The starting design is a 77-residue minibinder that lays a strand and a helix against its target, the reverse transcriptase RNase H-like domain-containing protein of Austropuccinia psidii MF-1, or possibly one domain of it. Every structure here is computed, and the effect of each swap is inferred from those models rather than measured.

Target sequence: MPDWNIPFKLYIDACGDGLEAALHQVQIIHDKPTEEPVCYILRHIKPTEARYVASQMKCSCFVWALEKLHYYVYGSVFEVITGCNAVKALLNMKTPNRNICRDAR

Starting binder: PPPIYVLRFVATGAEAGLSIRRADGDDEDIEPDVLLLAALILRYFIRENRRRAGNDELRRQIRRFESLYRAVERRLQ

Computed backbone of the complex, before any changes:
Amino acid sequence: MPDWNIPFKLYIDACGDGLEAALHQVQIIHDKPTEEPVCYILRHIKPTEARYVASQMKCSCFVWALEKLHYYVYGSVFEVITGCNAVKALLNMKTPNRNICRDAR
Amino acid sequence: PPPIYVLRFVATGAEAGLSIRRADGDDEDIEPDVLLLAALILRYFIRENRRRAGNDELRRQIRRFESLYRAVERRLQ
């Protein structure tokens, strides 16, 4: 359950053959700040994207993530966290909520 | 590995804000790729607000995002 009064954190990563974005939020749970997953999305790169340099790929990932997660980010405060392995590190946290955003289309 | 950047956007009501920092606390040089990403986010908000411009609040937010966008463009030179 997102808290719309708290900033969202959007992690983006464009590595290998895929684009990934994870939307998180730091909520107060049991009186301590806890980073909770809100949404996770991914797709394979297109053949035309296989020739992109890293900056083009990051831009493609971000545009795609904004369009998919428009409901959460439009009219809010949010942070974008970008860099190598940011999303991969989050996936190793074994969060159970990753499927929620597949259906957000 | 390349440094991790955090881009903070405020896009609520008439407010428009952007700050960029490195996750490791050093913000001396911001890579052009990060500035390009910031510019794309700002253009996204400008486009969305133009589609929905029905009051003075949104028009003020558009002007603020446009000012931020121009500042980012200058740093991309």
């Amino acid at each position: 359950m997102p808290d719309w009064n708290i900033p969202f954190k959007l992690y983006i990563d464009a590595c290998g053959d895929g684009l990934e974005a994870a939307l998180h939020q730091v909520q107060i749970i049991h009186d301590k700040p806890t980073e909770e997953p809100v949404c996770y999305i991914l797709r394979h790169i297109k053949p035309t994207e296989a020739r992109y340099v890293a900056s083009q790929m990051k831009c493609s990932c971000f545009v795609w993530a904004l369009e998919k997660l428009h409901y959460y980010v439009y009219g809010s405060v949010f942070e974008v966290i970008t860099g190598c392995n940011a999303v991969k590190a989050l996936l190793n946290m074994k969060t159970p909520n990753r499927n929620i955003c597949r259906d957000a289309r | 590995p390349p440094p991790i950047y955090v881009l903070r956007f405020v896009a609520t009501g008439a407010e428009a804000g952007l700050s960029i920092r490195r996750a490791d606390g050093d913000d001396e040089d911001i890579e052009p790729d990060v500035l390009l990403l910031a510019a794309l986010i700002l253009r996204y908000f400008i486009r969305e607000n133009r589609r929905r411009a029905g009051n003075d609040e949104l028009r003020r937010q558009i002007r603020r995002f446009e000012s931020l966008y121009r500042a980012v463009e200058r740093r991309l030179q």

The binder's first strand pairs with a target strand, its Tyr5, Leu7, Phe9 and Ala11 making backbone hydrogen bonds to target Thr82, Val80, Phe78 and Ser76 respectively. Binder Arg8 forms a salt bridge with target Glu79. Alongside, the binder's first helix, from Asp33 to Arg52, covers a target surface running from Ser55 past Phe62 and Leu66 to His70 and Tyr74. Each mutant is built on the best design so far and compared with it.

Phe9Leu, in the binder's first strand, appears to have no real effect on predicted binding. Leucine keeps the backbone bond and packing with target Phe78 but no longer reaches target Val80. Elsewhere, binder Ala11 loses its bond to target Ser76, while binder Leu40 and Arg47 gain contacts with target Phe62 and Glu67. An aromatic ring seems dispensable here, but with no gain, Phe9 stays.

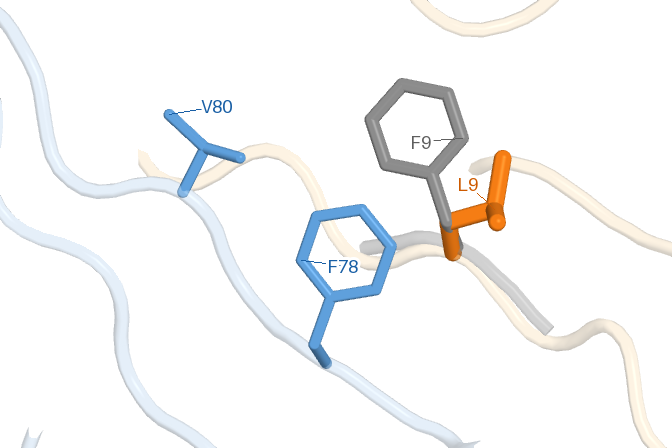
Phe9Leu beside target Phe78 and Val80, with the old side chain in gray, the new one in orange and target residues in blue. In every panel, a dashed line is a polar contact in that particular model; only those that persist from model to model count as bonds in the text.

With Glu48Ala, the binder is predicted to grip the target about the same. Glutamate lies against target His70 and Tyr74 from the first helix, whereas alanine only grazes His70. That packing evidently contributes little, and the swap is not kept.

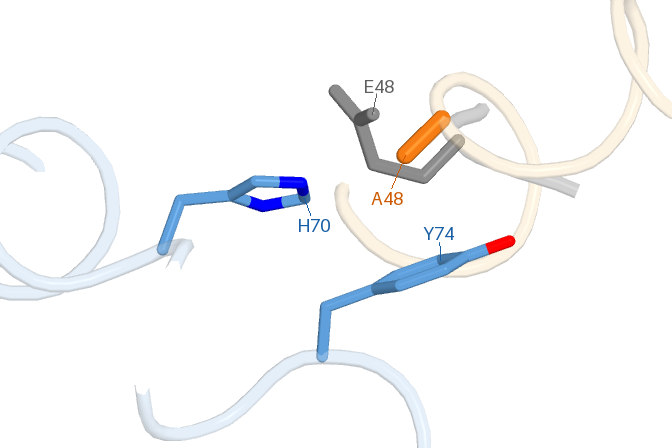
Glu48Ala with target His70 and Tyr74.

With Arg8Tyr, computed binding comes out weaker than for the best design so far. Arginine rests against target Glu79 and pairs with its negative charge, which neutral tyrosine cannot do. The mutant has no reliable pose to inspect, but the missing salt bridge is a likely cause. Arg8 stays.

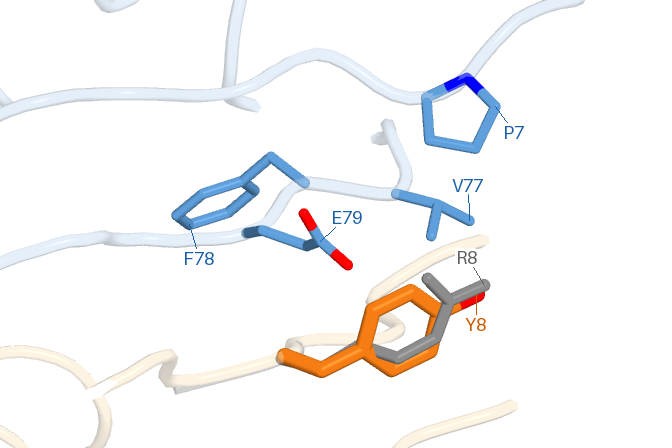
Arg8Tyr near target Val77, Phe78 and Glu79.

Tyr5Trp appears to improve predicted binding. Both residues make the same backbone hydrogen bond to target Thr82 at the start of the paired strand, and the larger ring adds no new contact, so the contacts leave the gain unexplained. Trp5 is carried forward.

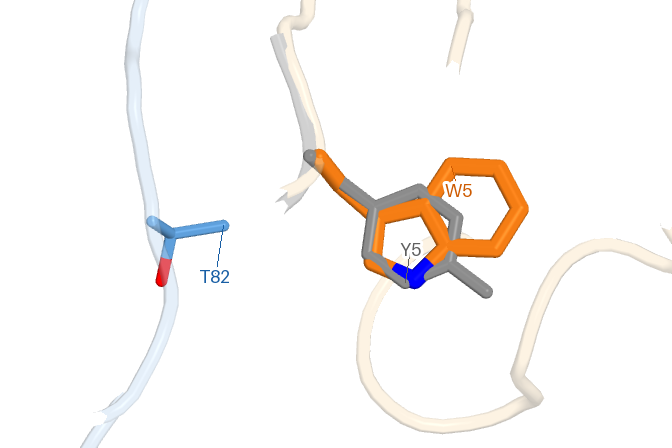
Tyr5Trp beside target Thr82.

With Leu37Phe, the binder's modelled grip is about the same. From the first helix, leucine touches target Phe62, and phenylalanine extends that contact to target Lys58 and Cys59. There is room for a ring, but touching more residues brings no benefit here, and Leu37 remains.

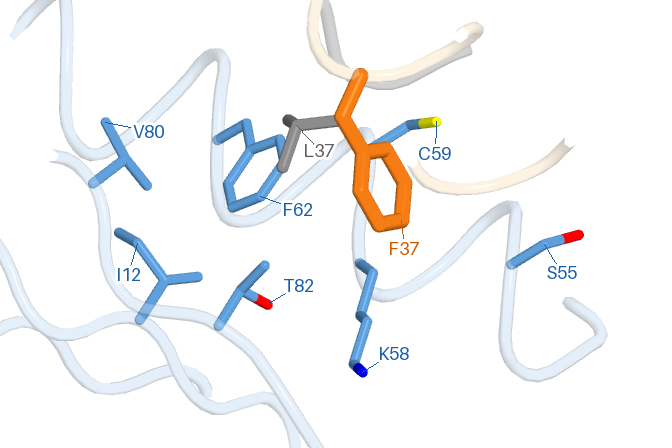
Leu37Phe among target residues including Lys58, Cys59 and Phe62.

With Phe9Arg, Thr12His and Asn49Ile together, predicted binding comes out far weaker. The original residues pack against target Phe78 and Val80, touch target Ser76 and hydrogen-bond to target Tyr74, respectively. The mutant cannot be placed with confidence. A charge at the greasy position 9 is a plausible culprit, but the blame cannot be divided among the swaps, and all are dropped.

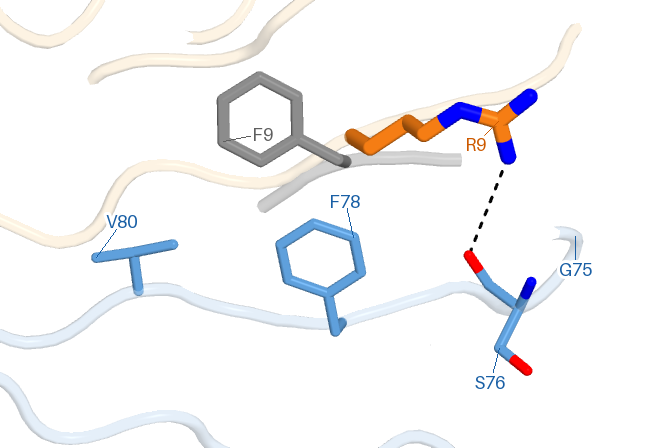
Phe9Arg near target Ser76, Phe78 and Val80.

Ala11Leu appears to strengthen binding in the model. At this end of the strand, alanine offers just a backbone bond to target Ser76. Leucine keeps it and also reaches target Phe78, probably burying more nonpolar surface. The binder's helix contacts change too: Leu40 gains target Val63, Phe45 gains target Leu66 and Val73, and Leu36 leaves target Cys59. Leu11 joins Trp5 in the best design so far.

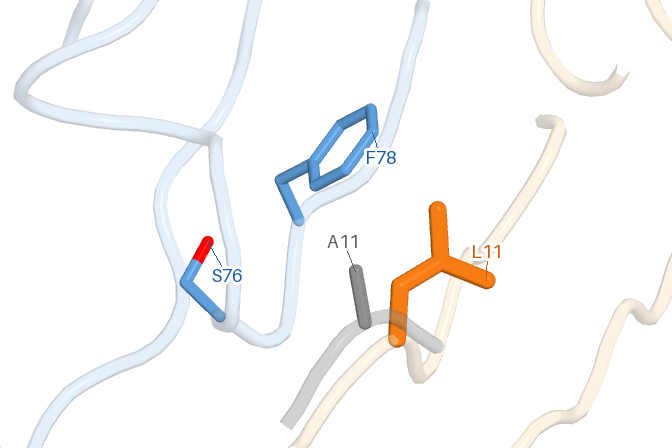
Ala11Leu with target Ser76 and Phe78.

With Phe9His, the binder is expected to grip the target far worse. Phenylalanine sits against target Phe78 and Val80, while the histidine mutant finds no dependable pose. Since leucine is tolerated here, the trouble is probably the polar ring nitrogens, which are costly to bury without partners. The swap is discarded.

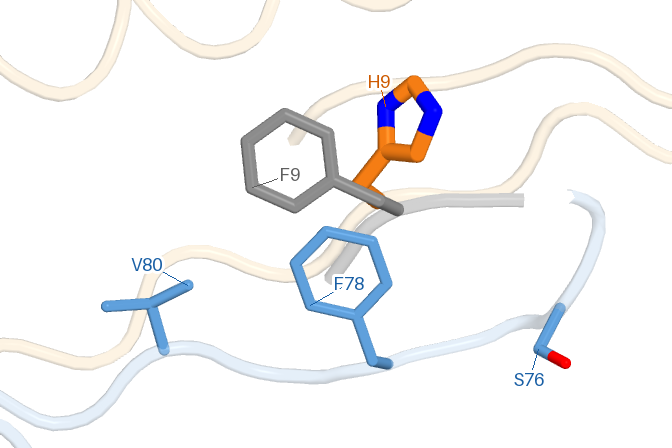
Phe9His near target Ser76, Phe78 and Val80.

With Leu11Asn, Leu40Arg and Asn49Asp together, computed binding comes out stronger. Asn11 gives up leucine's contact with target Phe78 and nestles against target Gly75. Its side chain hydrogen-bonds to the backbone of target Val73, Gly75 and Ser76, and its own backbone now pairs with Gly75 as well as Ser76. A short amide suits such a loop, where backbone groups are available as partners.

On the binder's helix, Arg40 lies against target Cys59 and Val63 as leucine did, and Asp49 keeps the hydrogen bond to target Tyr74 with less packing. Binder Pro2 gains target Cys84, while binder Phe45 loses target Leu66 and Val73. No single swap can claim the gain, and all three are carried forward.

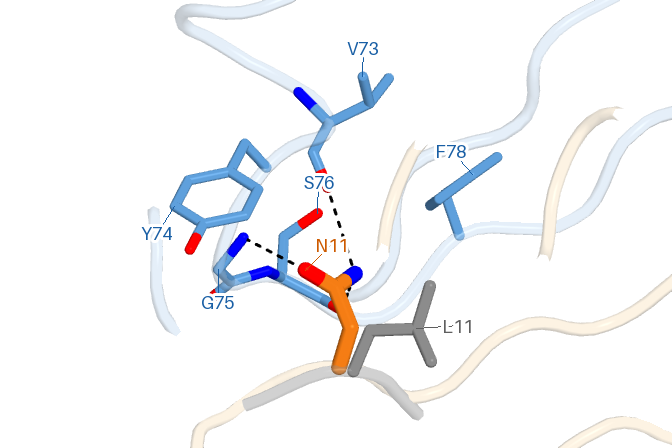
Leu11Asn beside target Val73, Tyr74, Gly75, Ser76 and Phe78.

Asn11Tyr appears to impair predicted binding severely. Tyrosine packs against target Tyr74 and Gly75, hydrogen-bonds to Tyr74 and retains the backbone link to target Ser76. However, asparagine's side-chain bonds to the loop are gone, along with the backbone pairing to Gly75, and binder Thr12 slips off Ser76. The ring's new contacts seem a poor substitute, so Asn11 stays.

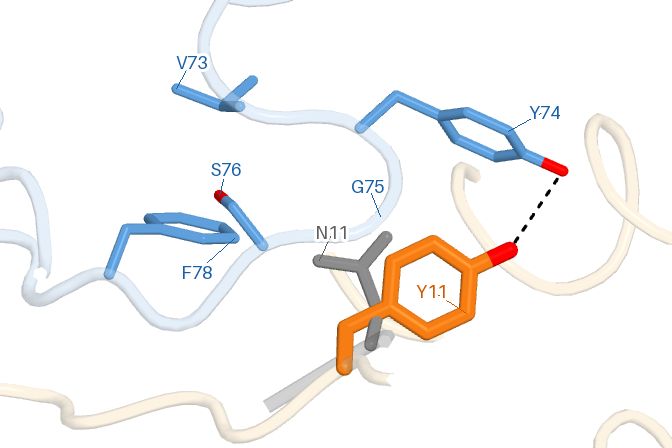
Asn11Tyr with target Val73, Tyr74, Gly75 and Ser76.

With Asn11Val, the binder's modelled grip is much worse. Valine touches target Tyr74 and preserves the backbone pairing with target Gly75 and Ser76, but its side chain cannot hydrogen-bond. Binder Pro2 and Leu7 also lose their packing on target Cys84 and Val80. The tyrosine and valine mutants both lack the amide's bonds to the loop, suggesting that this design depends on them. Asn11 is retained.

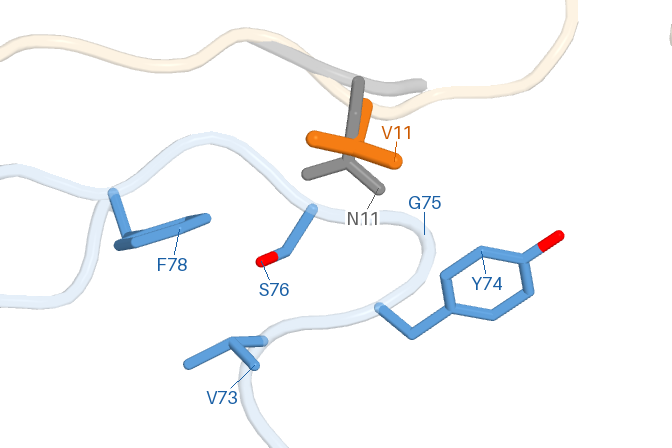
Asn11Val with target Val73, Tyr74, Gly75 and Ser76.

With Ile4Leu, predicted binding comes out far weaker than for the best design so far. In the loop just before the binder's first strand, isoleucine only brushes target Ile81 and Thr82, while leucine settles against target Gly83. These contacts do not account for so large a loss, and Ile4 is kept.

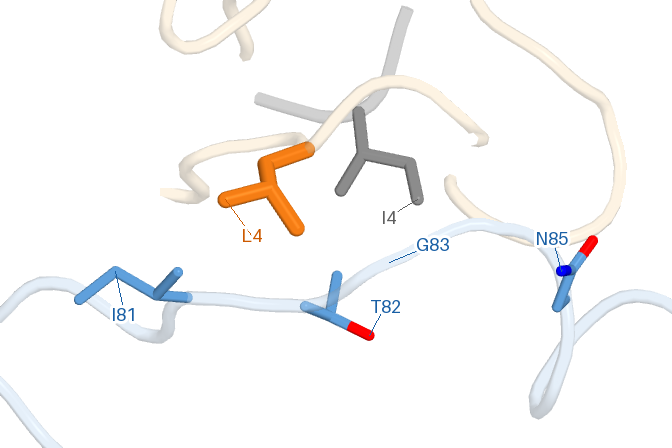
Ile4Leu near target Ile81, Thr82, Gly83 and Asn85.

Leu7Gln appears to weaken computed binding sharply. Leucine sits in the middle of the strand pairing, both backbone-bonded to target Val80 and packed against it. The glutamine mutant yields no trustworthy pose, plausibly because a polar amide is a poor partner for that nonpolar side chain. Leu7 stays.

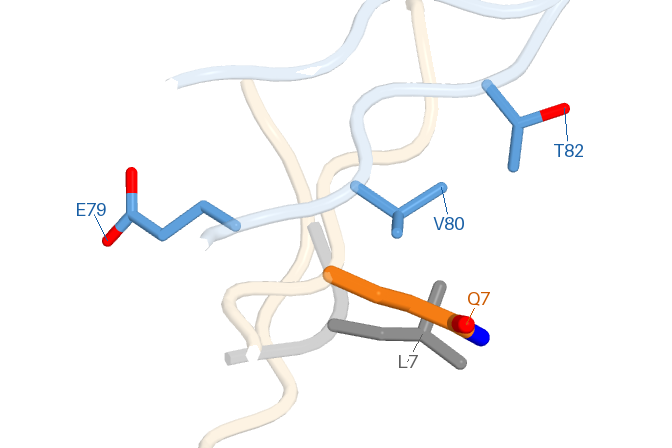
Leu7Gln, laid onto the earlier design's pose, near target Glu79, Val80 and Thr82.

With Phe9Val, the binder is predicted to grip the target better. By now phenylalanine contacts only target Phe78, and valine keeps both that packing and the backbone bond. The difference shows at binder Phe45, which regains target Leu66 and Val73. Valine is nonpolar like the tolerated leucine, but it is smaller and favors strands, so it may let the neighboring helix seat more closely. Val9 is carried forward.

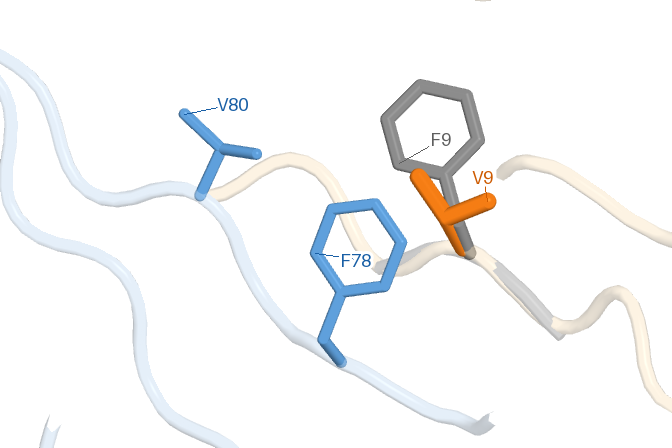
Phe9Val beside target Phe78 and Val80.

With Val10Thr, modelled binding comes out about equal to the best design so far. Threonine has nearly valine's shape and rests on target Val77 in the same way, while binder Tyr44 picks up target Glu67. This strand position seems to accept a hydroxyl without profiting from it, and Val10 remains.

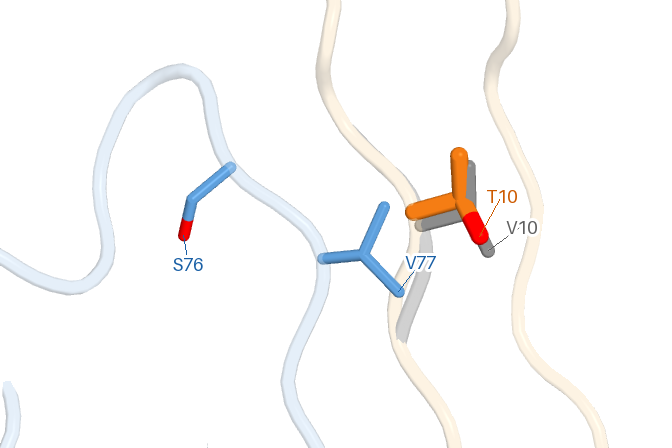
Val10Thr with target Ser76 and Val77.

Leu7Pro, Val9Phe and Gln61Arg together appear to impair predicted binding greatly. Pro7 keeps a backbone bond to target Val80 but loses leucine's packing, Phe9 contacts target Phe78 as valine does, and Arg61, on the second helix, just brushes target Tyr74 where glutamine has no lasting contact. The strand loosens at both ends: binder Trp5 loses its bond to target Thr82, and binder Asn11 its side-chain bonds to target Val73 and Gly75. Proline is a natural suspect, though this mutant does not isolate it. None of the swaps is kept.

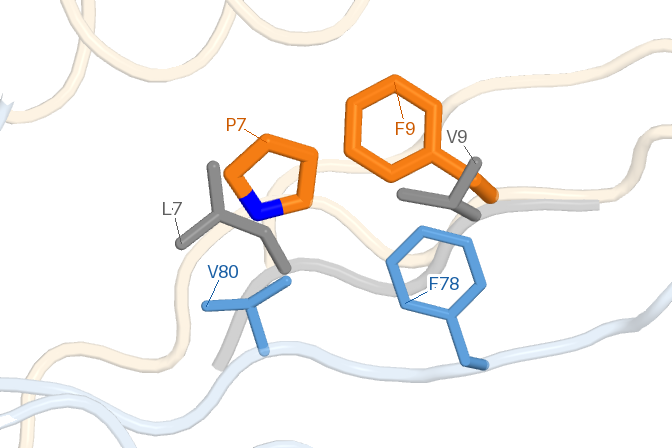
Val9Phe and Leu7Pro beside target Phe78 and Val80.

With Phe45Leu, the binder's computed grip is far worse. Phenylalanine reaches from the first helix into a cluster of target Leu66, Val73, Tyr74 and Phe78, where leucine holds no stable contact. Binder Asn11 also loses its bonds to target Val73 and Gly75, and new contacts from binder Leu36 and Leu37 to target Ser55 and Lys58 do not compensate. The site seems to need the ring's size, so Phe45 stays.

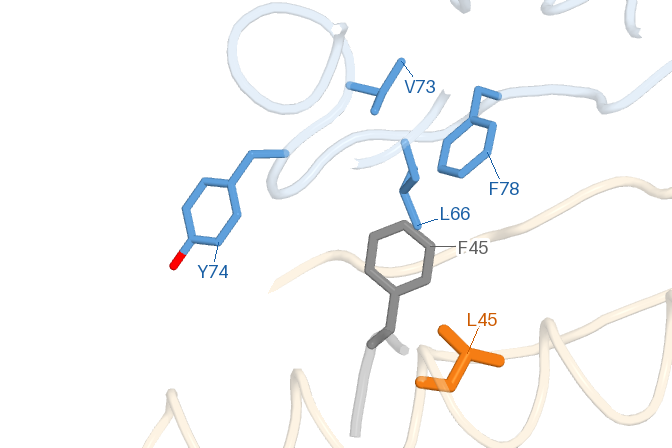
Phe45Leu among target Leu66, Val73, Tyr74 and Phe78.

With Ser19Glu, predicted binding comes out essentially unchanged. Neither side chain on this part of the binder's second strand stays in touch with the target, which probably explains why the added charge matters so little. Ser19 is kept.

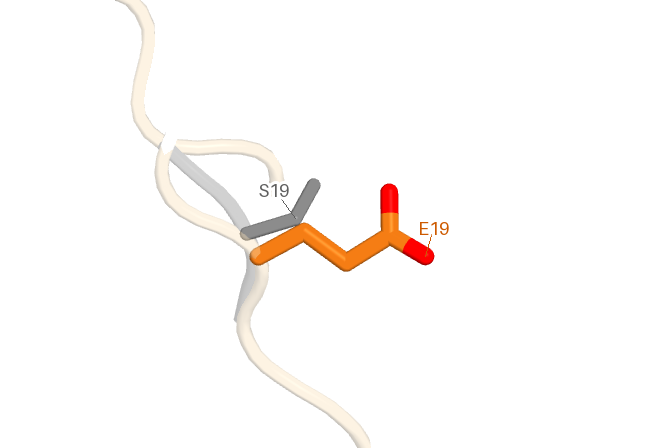
Ser19Glu, with no target residue close enough to draw.

Leu7Pro on its own appears to damage predicted binding badly. Leucine supplies packing and backbone pairing with target Val80, and with proline no convincing pose emerges. Proline lacks both leucine's reach and the backbone NH used in strand pairing. This swap alone could therefore account for the loss in the earlier triple mutant that contained it, and Leu7 stays.

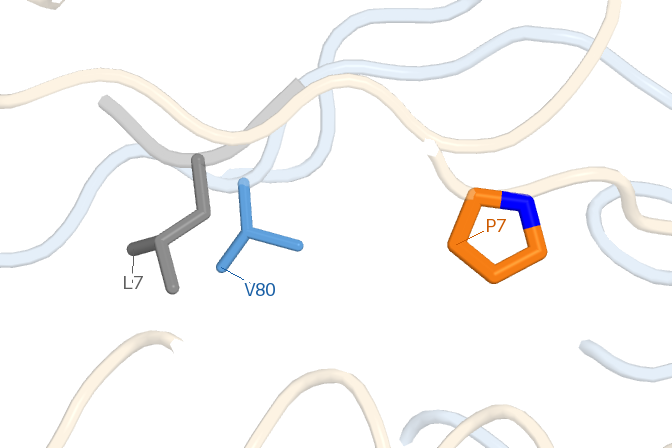
Leu7Pro, laid onto the earlier design's pose, beside target Val80.

The best design overall carries Tyr5Trp, Phe9Val, Ala11Asn, Leu40Arg and Asn49Asp. It is predicted to bind far better than the starting design, and its interface is modelled with confidence.

Final binder: PPPIWVLRVVNTGAEAGLSIRRADGDDEDIEPDVLLLAARILRYFIREDRRRAGNDELRRQIRRFESLYRAVERRLQ

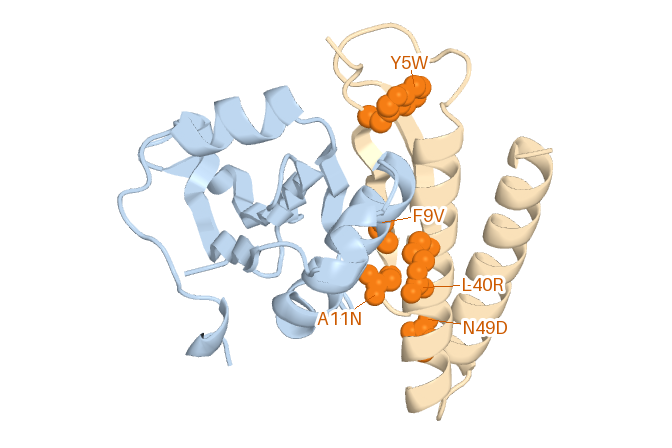
The whole final complex, with the target in pale blue, the binder in pale orange and side chains that differ from the start as orange spheres.

For this target, the predictions favor an unbroken binder strand paired along target Gly75 to Thr82. They prefer leucine at binder position 7 against target Val80, a small nonpolar residue such as valine at 9 against target Phe78, and asparagine at 11 to hydrogen-bond with the target loop around Gly75. Arginine at 8 suits target Glu79, which also pairs with binder Arg21 in the final model. Tryptophan at 5 and isoleucine at 4 are favored for reasons the contacts do not reveal.

On the binder's helix, the predictions favor phenylalanine at 45 to fill the cluster of target Leu66, Val73, Tyr74 and Phe78. Arg40 and Asp49 are compatible, though their separate worth is unknown, and positions 10, 19, 37 and 48 accept the swaps tried. The changes to avoid are proline or glutamine at 7, a polar side chain at 9, loss of the charge at 8 or the amide at 11, and leucine at 4 or 45.